# Substitutions in a minibinder against YjcQ protein

Target, YjcQ protein: MEVRTMAKDDMFKIIYCILKELYECMKQGVNVNKEDISYERFGIPYSYWLDIIIQMQEKGFINGVRCRMTKGTGRIVNYDEIGITFDGVEYLEENSVMKKVRETLKDIKDIVPRL

Starting minibinder: QEEIDLEALSLEELMRLAMRYFRRFQRGRGFGYRYRFDPEEMERFFRRMARRRPRWARRLLEPILRNFLRRAQEQQ

Computed backbone of the complex, before any changes:
């Protein structure tokens, strides 16, 4: 079976969905339900999901995640206060890749970001 | 009509009002959700977005400010 480049496009869809959930929570002033952004929700391996979370925090798009790193392998210690930063909001709304993901999701289903 | 009409405020007025409440609530007084923002960074961000995308900046500020106003009333 051919492995498509779905990992790259799927990664950005996952990033979009995580940022979108956090953004909606920020606007409402509530903490995210962690199940809504979990690796199980996206149907992906934990290690892949963790890499995405770590990268998003390293880029400054989210904060509130504590990880333990062991020889380049990490796991989340705590992320109860995970939240989107203003840099993350700008990325979600302005970045060309995020705009493409948003348009793709409109075409597939009623996953339409609230405007 | 006891609600504050946020749509009647200019974007600058919205930003000033939001910054006032944000500074009030960032120190943890009566606000359960923790915003991890430096107020000066927040102000610079919104001023930049107001220049580039004023409609979007307004759409972001209004729900945040509605939340601040609701939380402030709950603290009384």

Every structure and outcome here reflects a computer model's view of the interface rather than a laboratory measurement.

## Phe37Leu/Arg48Glu/Arg52Asn

The binder substitutions Phe37Leu/Arg48Glu/Arg52Asn are predicted to impair binding relative to the starting design, which remains the baseline. A loop loses an aromatic ring, and helix 2 loses two positive charges while gaining a negative one. Neither design can be placed reliably on the target, so contacts cannot explain the result.

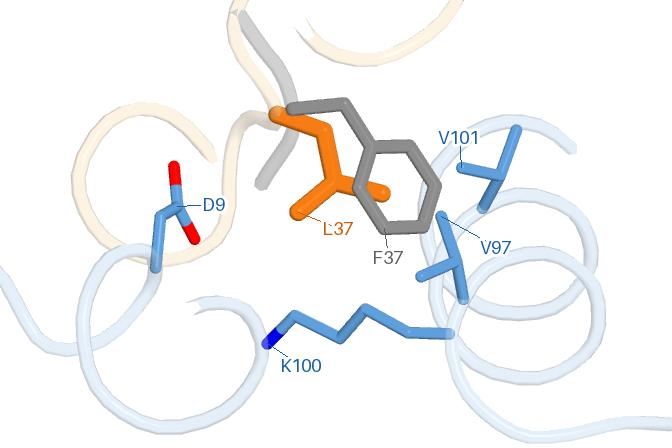
Phe37Leu near target Asp9, Val97, Lys100 and Val101, with the old binder overlaid on the new pose (old side chain gray, new one orange, target residues blue). The close-ups each come from a single predicted structure, whose polar contacts are dashed; the text counts only contacts that most of the models share.

## Arg36Lys/Phe37Tyr/Arg52Glu

Arg36Lys/Phe37Tyr/Arg52Glu is also predicted to impair binding. The loop substitutions are conservative, keeping a positive charge and a ring, whereas Arg52Glu reverses a charge on helix 2. The reversal is the largest chemical change, but nothing singles it out as the cause.

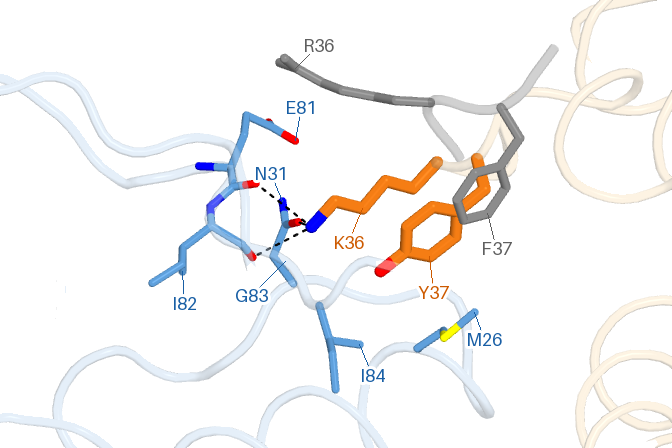
Arg36Lys/Phe37Tyr with target Met26, Asn31 and Glu81 through Ile84, the old binder overlaid on the new pose.

## Phe45His

On its own, Phe45His is predicted to impair binding. Histidine puts a smaller, more polar ring on helix 2. This suggests that the position benefits from a large hydrophobic side chain, although the binder's placement is too uncertain to identify a partner.

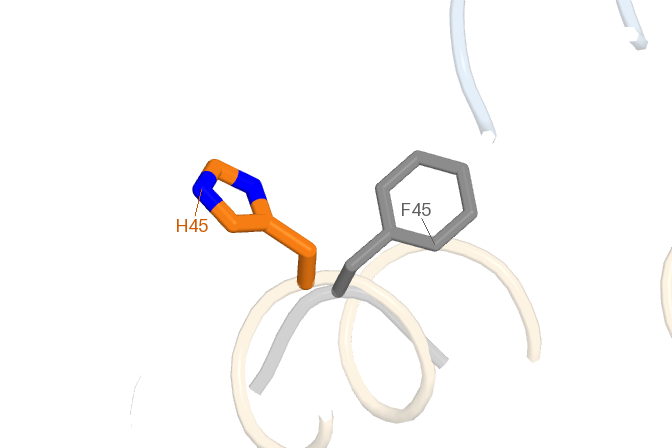
Phe45His, with the old binder overlaid on the new pose and no target residue close enough to draw.

## Arg59Asn/Asn67Asp

The pair Arg59Asn/Asn67Asp is predicted to impair binding. Both substitutions make helix 3 more negative, and both install residues that form helices relatively poorly. Either property could matter, but there are no dependable contacts to tell them apart.

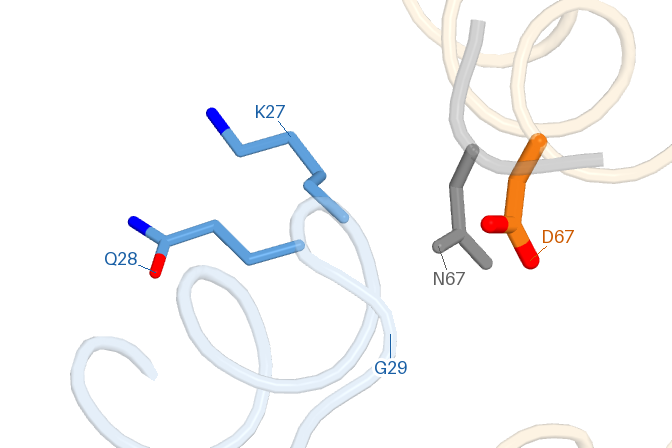
Asn67Asp beside target Lys27, Gln28 and Gly29.

## Ile64Leu

Ile64Leu is predicted to leave binding about the same, so the baseline stays. Leucine keeps the size and hydrophobicity of this helix 3 residue while moving its branch point away from the backbone. The binder's position on the target remains unresolved.

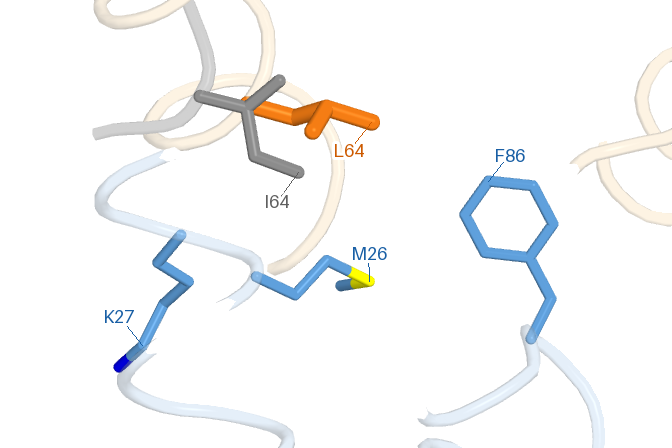
Ile64Leu with target Met26, Lys27 and Phe86.

## Ile64Trp

At the same position, Ile64Trp is predicted to impair binding. Since leucine is tolerated, a reasonable inference is that the site accepts a medium aliphatic side chain more readily than a bulky double ring. No trustworthy model of the complex is available to confirm crowding.

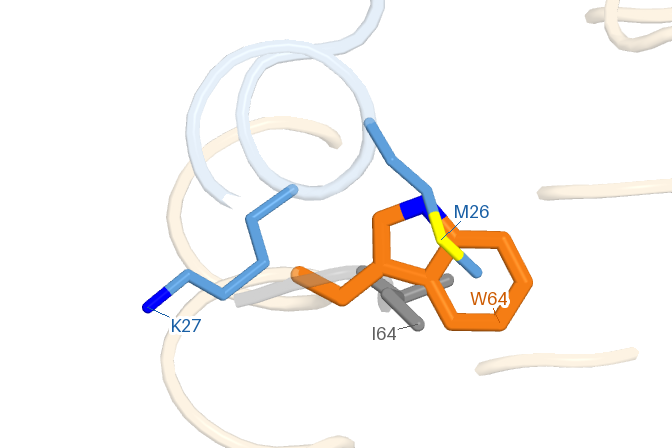
Ile64Trp beside target Met26 and Lys27.

## Arg53Val/Pro63Arg/Asn67Glu

Together, Arg53Val/Pro63Arg/Asn67Glu are predicted to impair binding. The loop after helix 2 loses a positive charge, while helix 3 gains one charge of each sign. Replacing proline often steadies a helix, but any such benefit is insufficient here, and the contacts remain unknown.

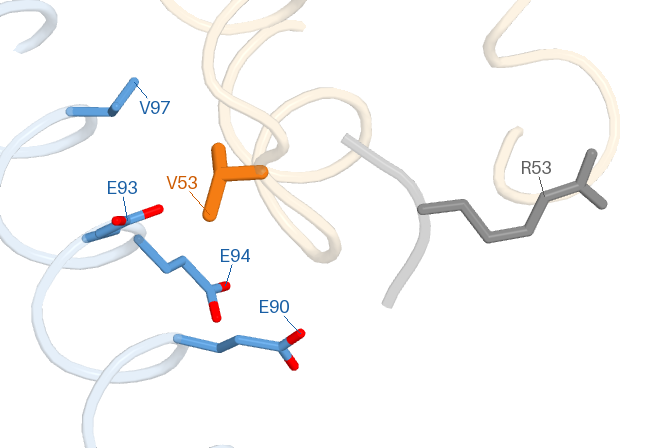
Arg53Val near target Glu90, Glu93, Glu94 and Val97, with the old binder superimposed on the new pose.

## Phe46Gln/Arg48Glu

The variant Phe46Gln/Arg48Glu is predicted to impair binding. Helix 2 exchanges a hydrophobic ring for an amide and undergoes a charge reversal. Arg48Glu has now appeared in two unfavorable variants, though never alone or in a well-defined complex.

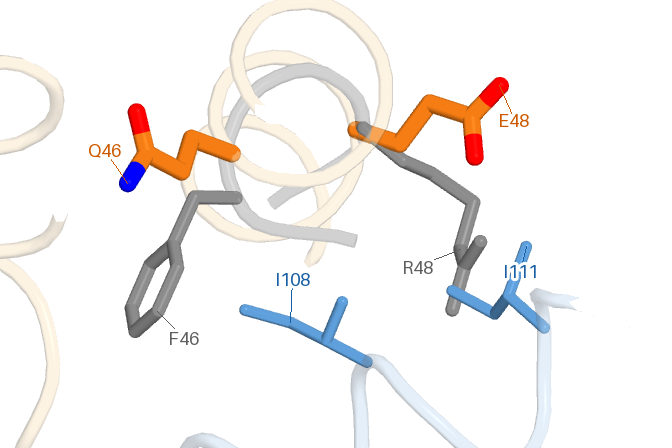
Phe46Gln/Arg48Glu with target Ile108 and Ile111, the old binder superimposed on the new pose.

## Phe37Asp/Arg48Lys/Arg70Gln

Phe37Asp/Arg48Lys/Arg70Gln is predicted to impair binding, leaving the starting design as the baseline. An acid replaces a ring in the loop, position 48 stays positive, and helix 3 loses a charge. With the placement still uncertain, the cause is unclear.

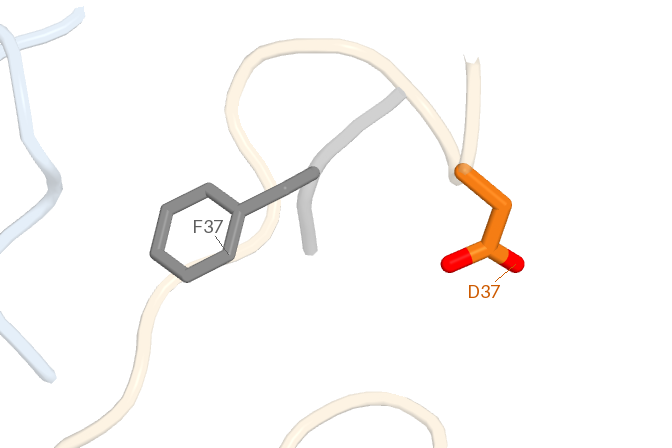
Phe37Asp, with the old binder overlaid on the new pose and no target residue within drawing range.

## Gln1Glu/Arg36Asn/Pro63Glu

Gln1Glu/Arg36Asn/Pro63Glu is predicted to improve binding and becomes the baseline. The binder now adopts a well-defined position. Its Glu63, on helix 3, lies against target Lys27 and forms a salt bridge with it, despite the like charge of target Glu24 nearby. Binder Asn36 grazes target Asn63, and binder Glu1 makes no consistent contact.

The salt bridge is an appealing explanation, since an acid should suit target Lys27 better than the arginine tried earlier at position 63. However, the three substitutions arrive together, so none can take the credit alone.

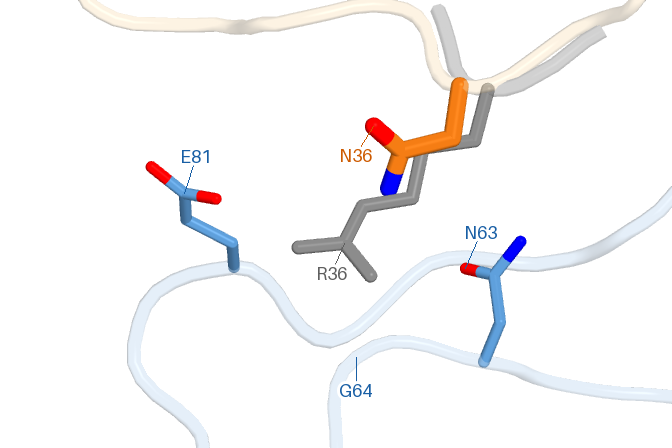
Arg36Asn near target Asn63, Gly64 and Glu81.

## Ile64Leu/Gln73Arg

Adding Ile64Leu/Gln73Arg is predicted to improve binding, and both substitutions are carried forward. Binder Ile64 rests against target Met26, whereas leucine lightly brushes both Met26 and Lys27. Binder position 73 has no lasting target contact before or after, and binder Arg34 loses its salt bridge to target Glu81.

These contacts do not explain the gain. Ile64Leu was roughly neutral in the starting design, so the benefit could come from Gln73Arg, from leucine in its new background, or from both.

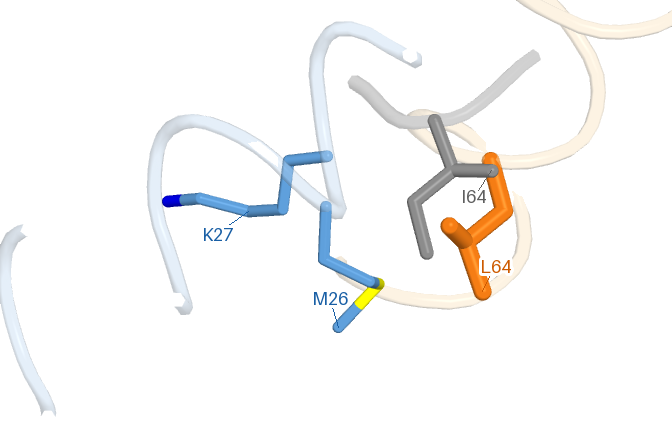
Ile64Leu alongside target Met26 and Lys27.

## Tyr35Phe/Met42Glu/Phe45Leu

Tyr35Phe/Met42Glu/Phe45Leu is predicted to impair binding severely. In the baseline, the binder's loop residue Tyr35 lies against target Met26 and hydrogen bonds to its backbone. Phenylalanine lacks the hydroxyl and only skims target Glu81. On helix 2, binder Met42 covers target Phe86, which glutamate scarcely reaches. Binder Phe45 meets target Phe86 and Val89, while leucine holds neither.

The binder shifts, and its Phe37 leaves target Met26 and Phe86. New contacts, including a salt bridge from binder Arg53 to target Glu90, do not compensate. Poorer coverage of this hydrophobic patch is a likely cause, consistent with the earlier Phe45His result.

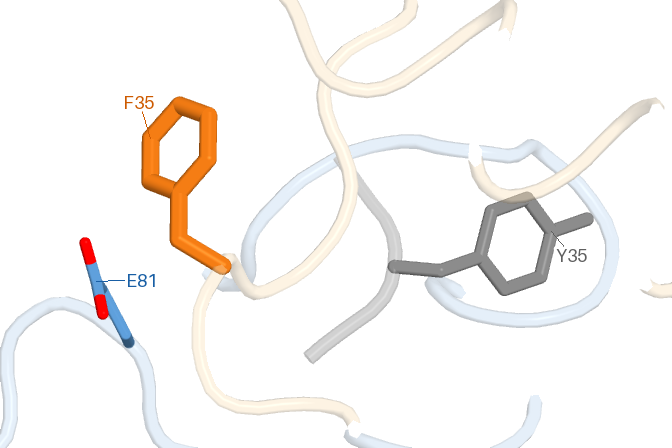
Tyr35Phe near target Glu81, with the old binder overlaid on the new pose.

## Tyr33Leu/Met49Arg

Tyr33Leu/Met49Arg is predicted to impair binding sharply. In the baseline, the binder's loop residue Tyr33 spreads across target Met26, Gly29, Val30 and Asn31, while Met49 on helix 2 lies along target Glu90 and Glu94. The variant has no reliable placement.

Leucine may be too small to replace the broad ring. Arginine looks like a match for the glutamates, but it either fits poorly or cannot offset the change at position 33.

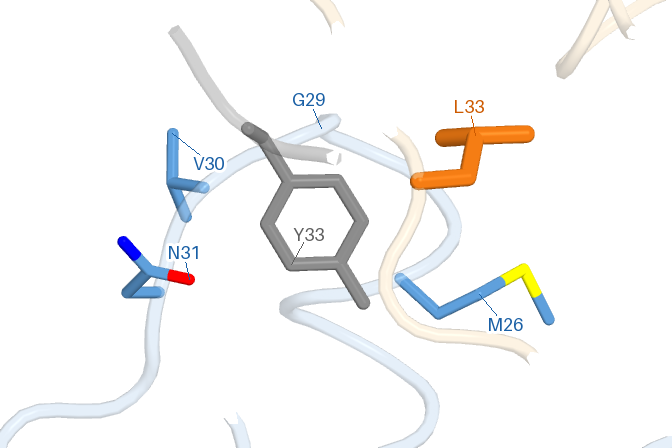
Tyr33Leu with target Met26, Gly29, Val30 and Asn31, the variant overlaid on the earlier design's pose.

## Tyr33Asn/Arg53Phe/Leu60Arg

The combination Tyr33Asn/Arg53Phe/Leu60Arg is predicted to impair binding greatly. Besides losing the Tyr33 ring, the binder gives up Arg53, which forms a salt bridge with target Glu94, and Leu60, which nestles against target Tyr23 and Lys27. Phenylalanine cannot form that bridge, and arginine at position 60 could repel the lysine. The complex again becomes ill-defined, and any of the three changes could contribute.

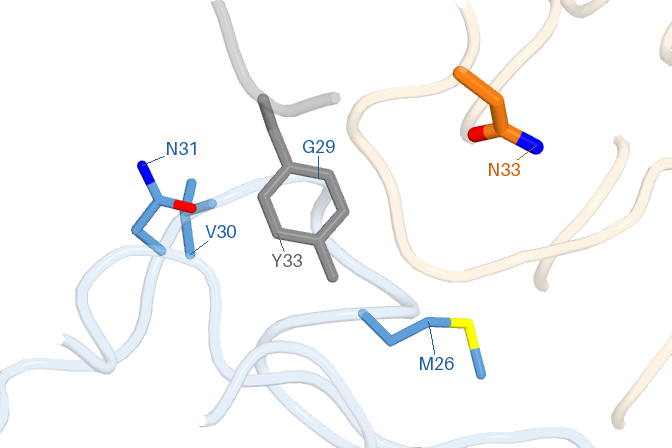
Tyr33Asn with target Met26, Gly29, Val30 and Asn31, the variant superimposed on the earlier design's pose.

## Met49Leu/Arg52Ile

On helix 2, Met49Leu/Arg52Ile is predicted to impair binding by a wide margin, so the baseline again holds. Binder Arg52 forms a salt bridge with target Glu90 that isoleucine cannot supply. Branched leucine may also follow the target's Glu90 and Glu94 side chains less well than flexible methionine. Both explanations are inferences, because the variant no longer settles convincingly on the target.

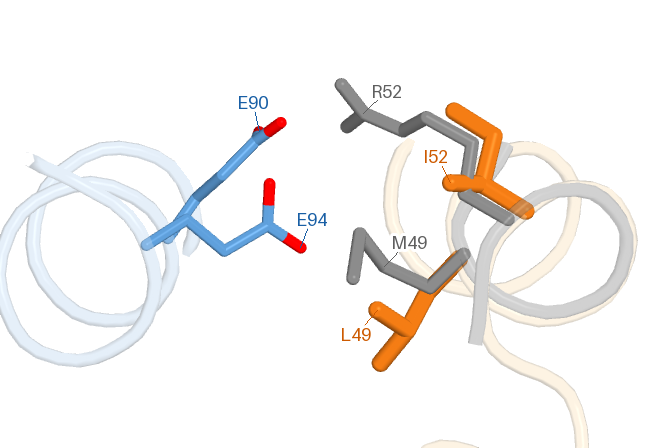
Met49Leu/Arg52Ile near target Glu90 and Glu94, with the variant overlaid on the earlier design's pose.

## Ala57Leu

Ala57Leu is predicted to improve binding greatly and joins the baseline. Neither alanine nor leucine at this helix 3 position makes sustained contact with the target, so the effect appears indirect. Binder Phe22 now meets target Met26 and Phe86, and binder Phe31 reaches target Gly29. Meanwhile, binder Phe37 leaves target Met26 and Phe86, and binder Tyr35 loses its hydrogen bond to the Met26 backbone.

One interpretation is that leucine fills space within the binder and changes how its aromatic side chains face the hydrophobic patch. As the only substitution here, it does earn the credit.

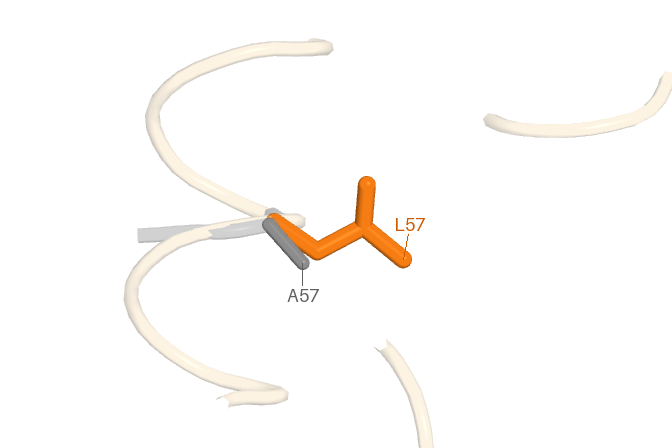
Ala57Leu, with no target residue near enough to be shown.

## Asn67Ser/Arg71Gln

Against this baseline, Asn67Ser/Arg71Gln is predicted to impair binding strongly. Binder Asn67 hydrogen bonds to the backbone of target Lys27 and fits against Lys27 and Gln28, whereas serine keeps only the bond. Binder Arg71 bonds to the backbone of target Gly29, but glutamine instead bonds to that of Lys27 and leans on Gln28.

The binder shifts, and its loop loses hydrogen bonds from Arg34 to target Asn31 and from Asn36 to target Asn63. Shortening these helix 3 side chains seems to disturb contacts well beyond them.

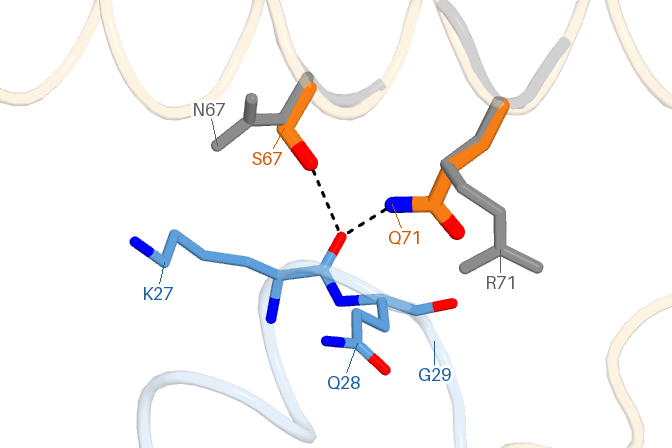
Asn67Ser/Arg71Gln with target Lys27, Gln28 and Gly29, the old binder overlaid on the new pose.

## Asn67Ser

Asn67Ser alone is also predicted to impair binding strongly and is not kept. Serine again preserves the hydrogen bond to the backbone of target Lys27 but loses the close fit against Lys27 and Gln28. Binder Phe31 leaves target Gly29, and binder Tyr33 and Arg34 lose contacts with target Asn31. Gains elsewhere, including a restored bond from binder Tyr35 to the backbone of target Met26, do not make up the difference.

Serine is therefore enough to cause a large predicted loss without Arg71Gln, suggesting that asparagine's shape matters beyond its hydrogen bond.

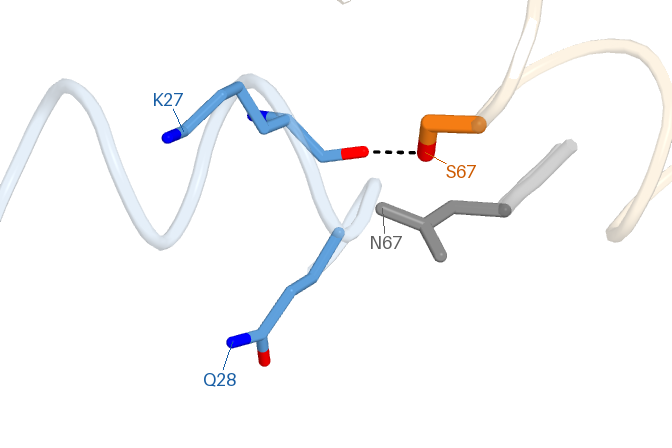
Asn67Ser beside target Lys27 and Gln28.

## The resulting design

The best design carries Gln1Glu/Arg36Asn/Ala57Leu/Pro63Glu/Ile64Leu/Gln73Arg. Together these are predicted to improve binding greatly over the start, with a confidently modelled interface.

Final sequence: EEEIDLEALSLEELMRLAMRYFRRFQRGRGFGYRYNFDPEEMERFFRRMARRRPRWLRRLLEELLRNFLRRAREQQ

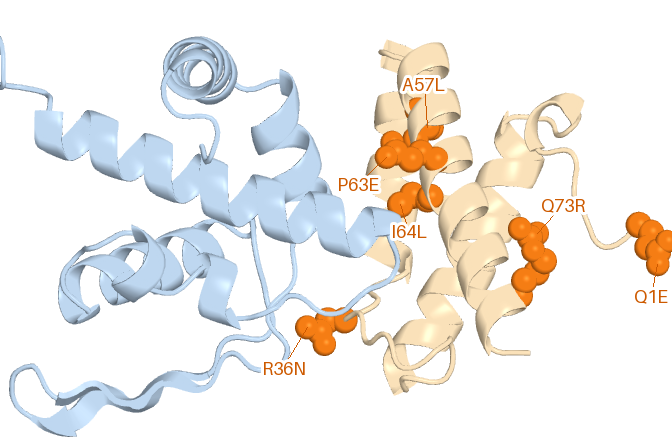
The whole final complex, with the target pale blue, the binder pale orange and side chains that differ from the start as orange spheres.

## What YjcQ wants from a binder

The predictions favor large hydrophobic side chains over target Met26 and Phe86. Binder Phe22 and Tyr35 reach both, while binder Met42 and Phe45 cover Phe86. Nearby, they favor an aromatic ring at binder position 33, across target Gly29, Val30 and Asn31. Helix 3 extends the packing, with Trp56 against target Val89 and Glu93, Leu60 against target Tyr23 and Lys27, and Leu64 against target Met26 and Lys27. Leucine at binder position 57 appears to support the interface indirectly.

The favored design also matches the target's charges. Binder Arg48, Arg52 and Arg53 pair with the acidic stretch of target Asp87, Glu90 and Glu94, and binder Glu63 pairs with target Lys27, although none of these positions was varied alone. Hydrogen bonds link binder Asn36 to target Asn63 and the Glu81 backbone, and binder Asn67 and Arg71 to the target backbone at Lys27 and Gly29.

On the binder, the predictions argue most directly against serine at position 67, histidine at 45 and tryptophan at 64. The combined variants also discourage removing the ring at 33, placing an acid at 42, or stripping positive charge from 48, 52 and 53.